# Fitting a nanobody to enhancer of rudimentary homolog

The site on this Chlorellaceae protein, enhancer of rudimentary homolog, mixes oily and charged side chains across helices and loops. A binder has to cover the nonpolar surface without stripping water from polar groups that it cannot pair. All structures and binding outcomes here were computed, and none has been measured.

Target sequence: MSLEDKRHTIVLLQTGRDKSSRTFSDFDSTADALTGICSMYEKLLRELNPHLAEMTYELDDLFAYLDRLPEVSMLIYDPSLDAYTPHTRAWVKKAALAQLQGLAAPMR

Starting nanobody (VHH, 113 residues): DVQLQASGGGSVQAGGSLRLSCVASQNVSKFLILGWYRQVPGSQRERVALIFLEDPQYAGSVEGRFTISRDNAKNSIYLQMNNLKPEDSAVYYCRAHTGLTYWGQGTQVTVSS

Modelled complex:
Amino acid sequence: MSLEDKRHTIVLLQTGRDKSSRTFSDFDSTADALTGICSMYEKLLRELNPHLAEMTYELDDLFAYLDRLPEVSMLIYDPSLDAYTPHTRAWVKKAALAQLQGLAAPMR
Amino acid sequence: DVQLQASGGGSVQAGGSLRLSCVASQNVSKFLILGWYRQVPGSQRERVALIFLEDPQYAGSVEGRFTISRDNAKNSIYLQMNNLKPEDSAVYYCRAHTGLTYWGQGTQVTVSS
């Protein structure tokens, strides 16, 4: 059985020094939000390498990318509180690692 | 194809300093990530320091002691290593990445107490 996280999740980003670079996106689940964050880095690599058929990166490269952004956090809906709880960049990085390794998957 | 040649390793007593150099066969300004990694036998390589675009980042164990830098005119990156400790002993590898990864051949650093 999959422990798919269906909690509505908002990703808060600031990608540049200017506050006008602040964006937010919402996702039906935390898993989709984490996939979205990985896709941001992958899109950057694709843009820098338009002629490469295949590209690779290390998880630490993704973390270095996230650590350069002035703001990276998530707001995750907690049904027991009927409210969104904030999650820091450090939490987002740990959750992304767990998702890629399958550690966020159900214990079987 | 990009070639990286690392140098500057050696033996030093604890508390000493070394400066590692890595010369690239191409302009280093084209790479998204330039970095230094280290490995002791039997362990995986670990990140020591990197420059993401122009911003340096450091492993916690070396922060405040090591400084990574880049000289675009010389196609080189450097690692200034101060206040060296025996646990810093390793082979140090430089790395360049922007979708493909290139590694230097490594340079040995040995710190004796």
């Amino acid at each position: 059985m999959s422990l798919e996280d269906k909690r509505h999740t908002i990703v808060l980003l600031q990608t540049g020094r200017d506050k006008s670079s602040r964006t937010f996106s919402d996702f039906d689940s935390t898993a989709d939000a984490l996939t979205g964050i990985c896709s941001m880095y992958e899109k950057l690599l694709r843009e820098l390498n338009p002629h490469l058929a295949e590209m690779t990166y290390e998880l630490d490269d993704l973390f270095a990318y996230l650590d350069r952004l002035p703001e990276v956090s998530m707001l995750i809906y907690d049904p027991s509180l009927d409210a969104y709880t904030p999650h820091t960049r450090a939490w987002v990085k740990k959750a992304a690692l767990a998702q890629l390794q399958g550690l966020a998957a159900p214990m079987r | 194809d990009v070639q990286l040649q690392a140098s500057g390793g050696g033996s030093v007593q604890a508390g000493g300093s070394l400066r590692l150099s890595c010369v690239a066969s191409q302009n280093v300004s084209k790479f998204l990530i330039l970095g230094w990694y280290r490995q002791v036998p039997g362990s995986q390589r670990e990140r020591v320091a990197l420059i993401f675009l122009e911003d340096p980042q450091y492993a916690g164990s070396v922060e405040g002691r090591f400084t990574i830098s880049r000289d675009n005119a010389k196609n080189s990156i450097y690692l200034q290593m101060n206040n060296l400790k025996p646990e810093d002993s390793a082979v140090y590898y430089c790395r360049a990445h922007t979708g493909l990864t290139y590694w230097g051949q490594g340079t040995q650093v040995t710190v004796s107490s």

Numbering runs sequentially along each chain, with no antibody scheme. Each candidate carried one binder mutation and was compared with the working design, the best up to that point.

## 1. H to T at position 97

What was modeled here was H to T at position 97 in CDR3, and it appeared to impair binding severely. Histidine had rested against target L45 and Y57 and hydrogen-bonded to the backbone of target T56. The variant had no reliable placement, suggesting that the starting design depended on contacts beyond threonine's reach.

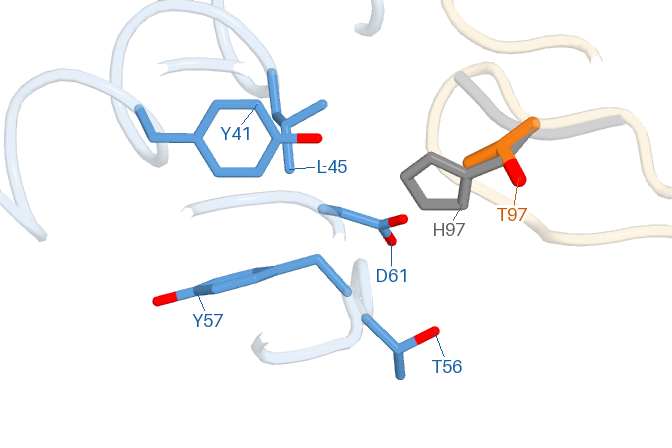
H to T at position 97, overlaid on the earlier design's pose, with the old side chain gray, the new one orange and target Y41, L45, T56, Y57 and D61 blue. Each close-up shows one of several predicted models, with close polar atoms joined by dashes; the text counts only contacts that most of the models share.

## 2. Q to E at position 57

With Q to E at position 57 in CDR2, binding was predicted to weaken greatly. Glutamine had touched target A64 and hydrogen-bonded to its backbone. Glutamate has a similar shape but cannot donate to a backbone carbonyl, which may explain why no dependable complex emerged.

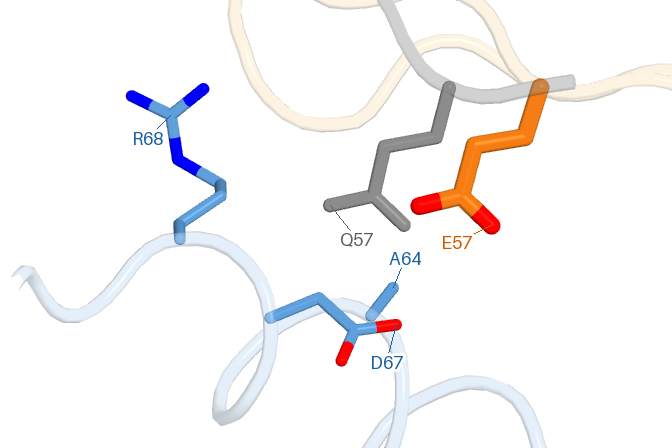
Q to E at position 57, with target A64, D67 and R68.

## 3. D to Y at position 55

Predicted binding after D to Y at position 55 in CDR2 was far worse than that of the working design. Aspartate had formed a salt bridge with target R68. Neutral tyrosine could not supply that charge, a likely reason the docking became uncertain.

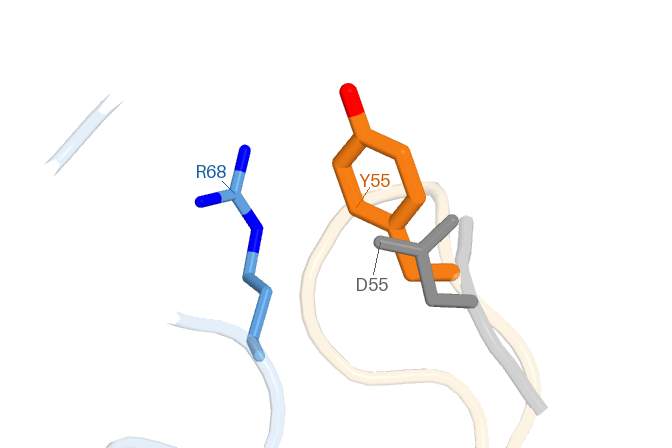
D to Y at position 55, with target R68.

## 4. I to F at position 33

The variant with I to F at position 33 in CDR1 was expected to lose much of its affinity. Isoleucine had lain against target D61. The larger ring may have crowded this helix, though there was no trustworthy pose to check.

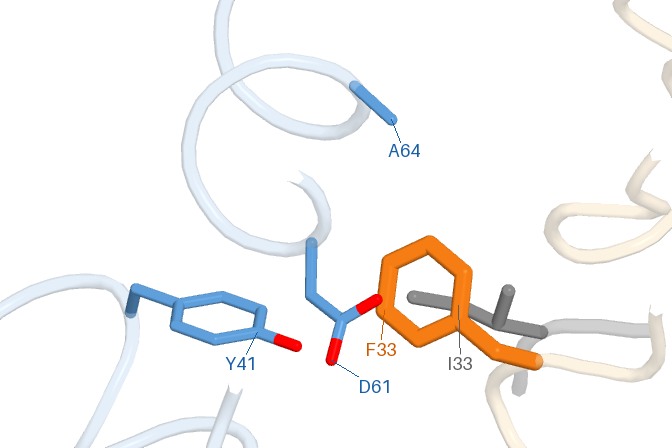
I to F at position 33, with target Y41, D61 and A64.

## 5. L to I at position 100

Modeled next was L to I at position 100 in CDR3, which appeared to leave binding about the same. Both isomers touched L52 in a target loop, preserving a nonpolar contact. Leucine stayed.

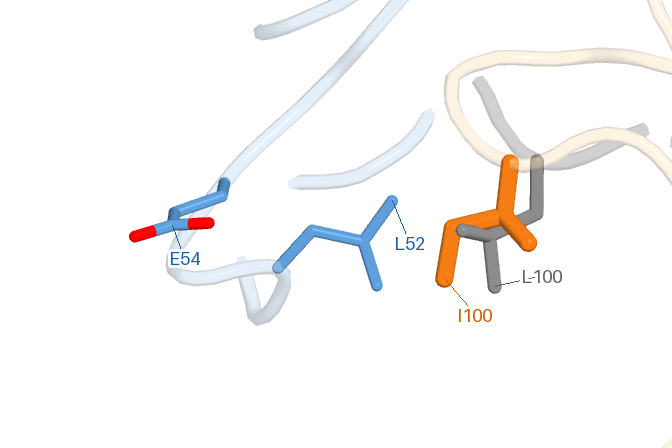
L to I at position 100, with target L52 and E54.

## 6. T to I at position 101

If T to I at position 101 in CDR3 was introduced, binding was predicted to improve. Threonine had made no persistent contact, whereas isoleucine lay against target T56, Y57 and E58, probably burying more loop surface.

Binder R95 gained a salt bridge to target E58, and binder H97 a hydrogen bond to target Y41 and contact with D61. Hydrogen bonds from the binder's F52 backbone to target R68, and from H97 to the target's T56 backbone, disappeared. This became the working design.

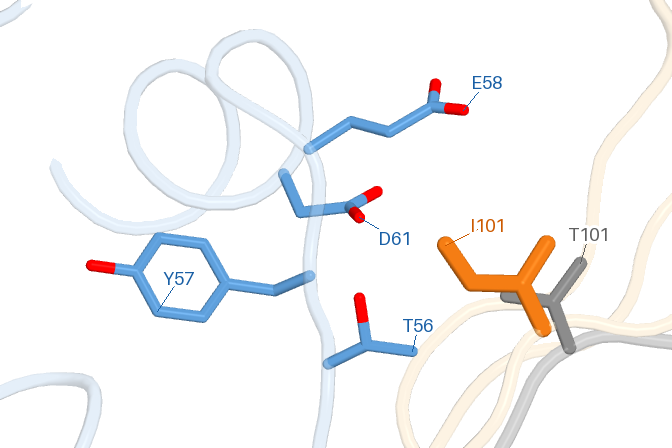
T to I at position 101, with target T56, Y57, E58 and D61.

## 7. L to F at position 32

Computed binding after L to F at position 32 in CDR1 fell far below that of the working design. Leucine had nestled against target Y41, L44 and L48, while phenylalanine met L45 and L48. Binder H97 lost its hold on target Y41, L45 and Y57, although it regained the T56 bond. The ring probably fitted this helical patch poorly and disturbed its neighbor.

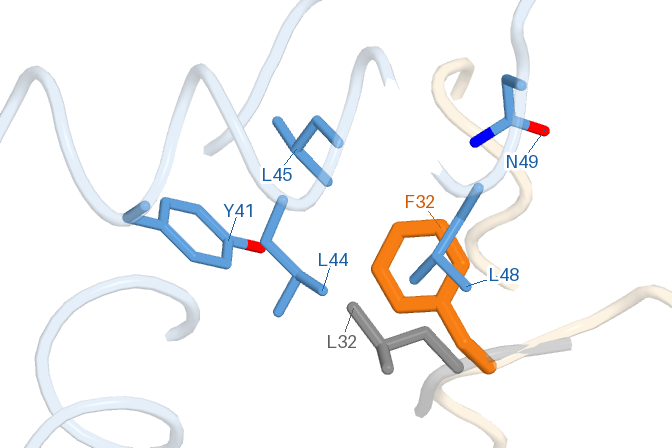
L to F at position 32, with target Y41, L44, L45, L48 and N49.

## 8. L to I at position 100

The variant with L to I at position 100, now alongside binder I101, was predicted to lose affinity. Contact with target L52 persisted, so the contacts did not explain why a previously neutral swap now carried a cost.

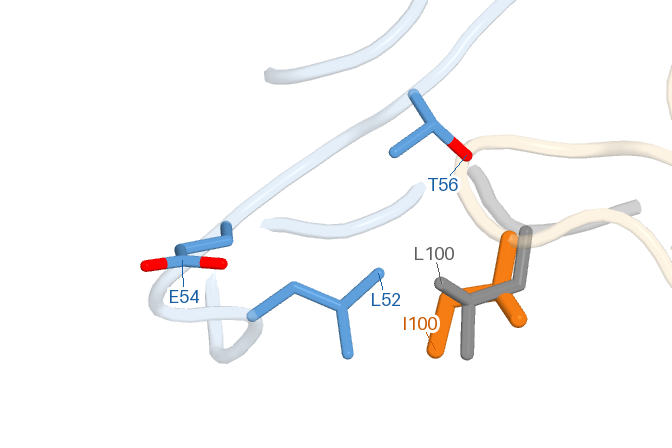
L to I at position 100, with target L52, E54 and T56.

## 9. F to I at position 52

This candidate modeled F to I at position 52 in CDR2, which appeared to impair binding sharply. Phenylalanine had spanned target Y41, A64, Y65 and R68. Isoleucine kept all but Y41 and added a backbone hydrogen bond to R68.

Binder L50 and Q57 stopped packing against target A64, and binder T98 lost its bond to target N49. New contacts, including a salt bridge from binder R47 to target D61, evidently did not compensate. The ring may have been needed to seat the binder across both helical patches.

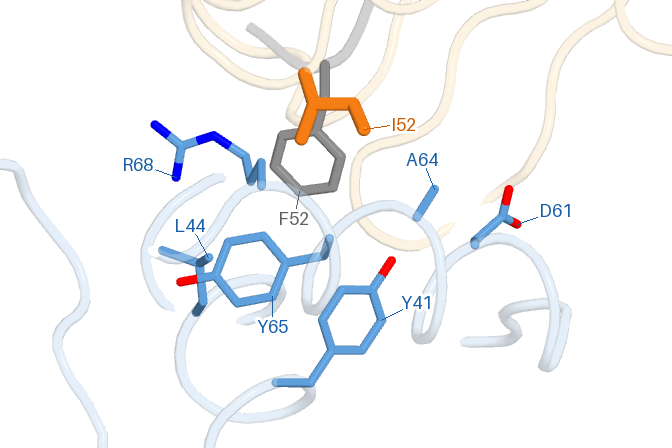
F to I at position 52, with target Y41, L44, D61, A64, Y65 and R68.

## 10. T to V at position 98

Introducing T to V at position 98 in CDR3 was predicted to weaken binding. The backbone hydrogen bond to target N49 survived, and valine added packing against that residue. A methyl group may have suited this polar spot less well than a hydroxyl.

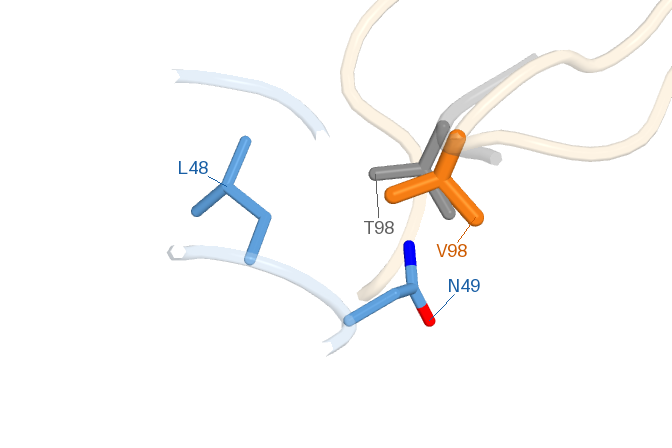
T to V at position 98, with target L48 and N49.

## 11. G to P at position 99

Modeled binding after G to P at position 99 in CDR3 was much poorer than the working design's. Proline retained glycine's backbone hydrogen bond with the backbone of target T56 and added contacts with target N49, L52 and M55. However, binder T98 lost its bond to N49, and binder L100 left target L52. The rigid ring probably reshaped the loop at its neighbors' expense.

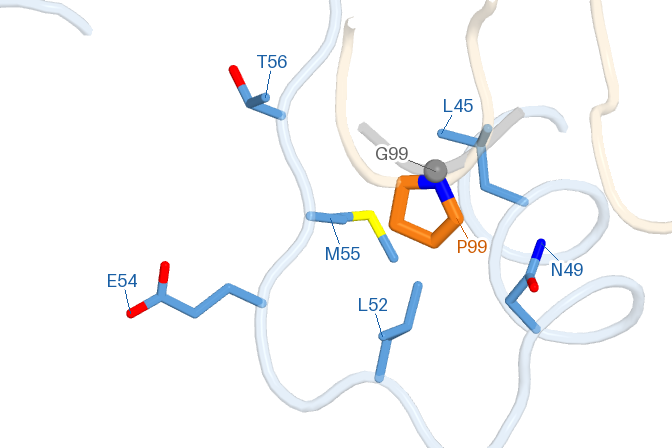
G to P at position 99, with target L45, N49, L52, E54, M55 and T56.

## 12. Q to V at position 57

The variant with Q to V at position 57 was expected to lose affinity heavily. No convincing pose was found. Like glutamate, valine lacks a side-chain donor, strengthening the inference that glutamine's bond to the backbone of target A64 mattered.

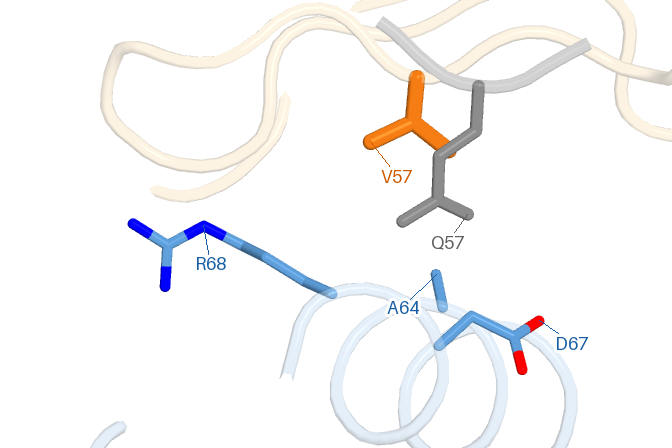
Q to V at position 57, with target A64, D67 and R68.

## 13. T to N at position 98

The mutation modeled here, T to N at position 98, appeared to impair binding. Asparagine kept the backbone bond to target N49 and packed against it, while binder H97 traded its hydrogen bond to target Y41 for bonds to T56 and D61. Since polar and nonpolar replacements both fell short, threonine's particular combination of shape and hydroxyl seemed preferred.

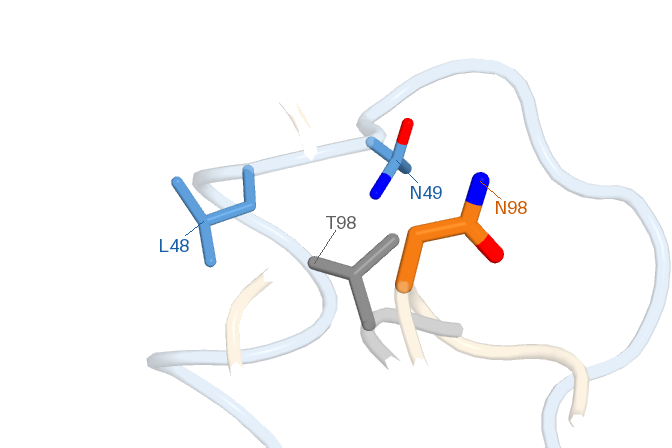
T to N at position 98, with target L48 and N49.

## 14. L to R at position 53

With L to R at position 53 in CDR2, binding was predicted to improve. Leucine had leaned on target R68, and arginine put a positive charge near it, which would ordinarily repel. The local contacts did not explain the gain, although binder D55 may have tempered the repulsion. Binder H97 also gained packing against target Y41 and recovered its bond to the T56 backbone. The mutation was carried forward.

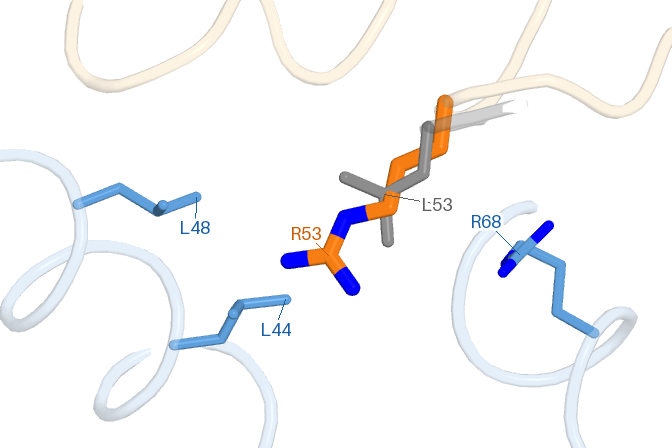
L to R at position 53, with target L44, L48 and R68.

## 15. D to G at position 55

Predicted binding after D to G at position 55 was far weaker than that of the working design. The salt bridge to target R68 was removed, and the complex could not be placed reliably. Bulky tyrosine and tiny glycine fared alike, pointing to the missing negative charge.

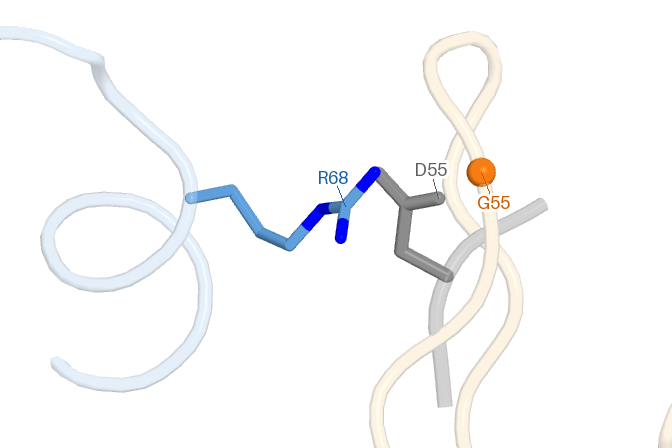
D to G at position 55, with target R68.

## 16. H to T at position 97

The variant with H to T at position 97, now alongside binder R53 and I101, was predicted to gain affinity. Histidine had contacted target Y41, L45, Y57 and D61 and hydrogen-bonded to Y41 and the T56 backbone. Threonine only grazed T56 and D61, while binder T98 gained contact with target L48.

The contacts did not fully explain this reversal of candidate 1. Possibly the intervening mutations anchored the binder enough for a smaller residue to let CDR3 settle, but neither was tested alone with threonine. This became the working design.

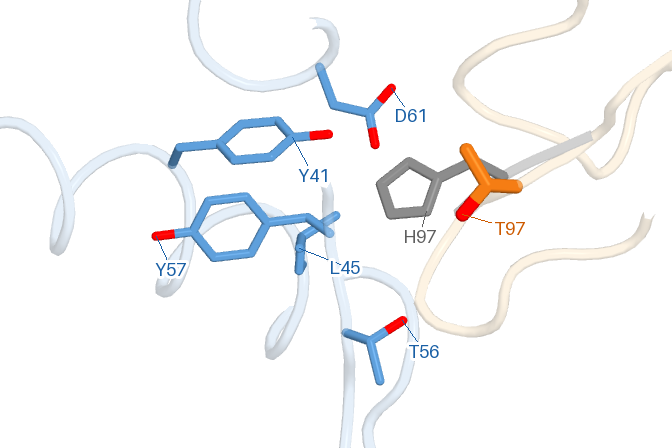
H to T at position 97, with target Y41, L45, T56, Y57 and D61.

## The resulting design

The best design combined T to I at position 101, L to R at position 53 and H to T at position 97. Its interface was modeled with confidence, and its predicted binding far exceeded that of the starting nanobody.

Final sequence: DVQLQASGGGSVQAGGSLRLSCVASQNVSKFLILGWYRQVPGSQRERVALIFREDPQYAGSVEGRFTISRDNAKNSIYLQMNNLKPEDSAVYYCRATTGLIYWGQGTQVTVSS

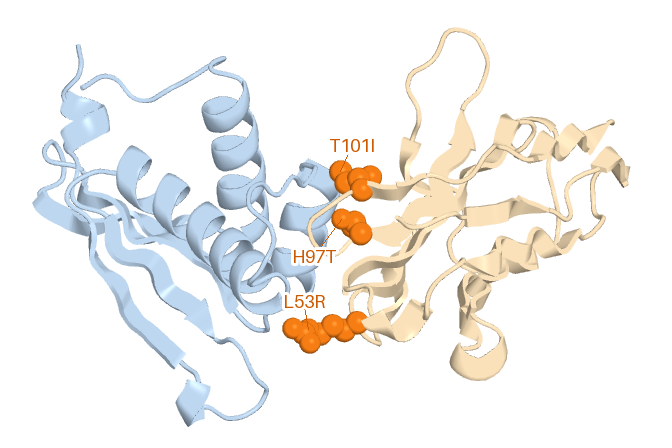
The final complex, with the target pale blue, the binder pale orange and side chains differing from the start as orange spheres.

## What this target wants from a binder

On the target's helices, the predictions favored binder L32 against Y41, L44 and L48, and an aromatic binder F52 spanning Y41, A64, Y65 and R68. They also favored a negative charge at binder position 55 for target R68 and a glutamine donor at position 57 for the target's A64 backbone. Binder R95 paired with target E58 and D61 but was never varied.

Along the target's loops, the favored CDR3 had T98 and flexible G99 for backbone hydrogen bonds, L100 against target L52, and nonpolar I101 against target Y57 and E58. Arginine at binder position 53 was favored for unclear reasons, and threonine at 97 only with R53 and I101 present.

The predictions argued against phenylalanine at binder positions 32 and 33, proline at 99, a smaller side chain at 52, and losing the polar partners at 55 and 57. Added contacts did not reliably improve predicted binding, and a mutation's effect could change with the rest of the design.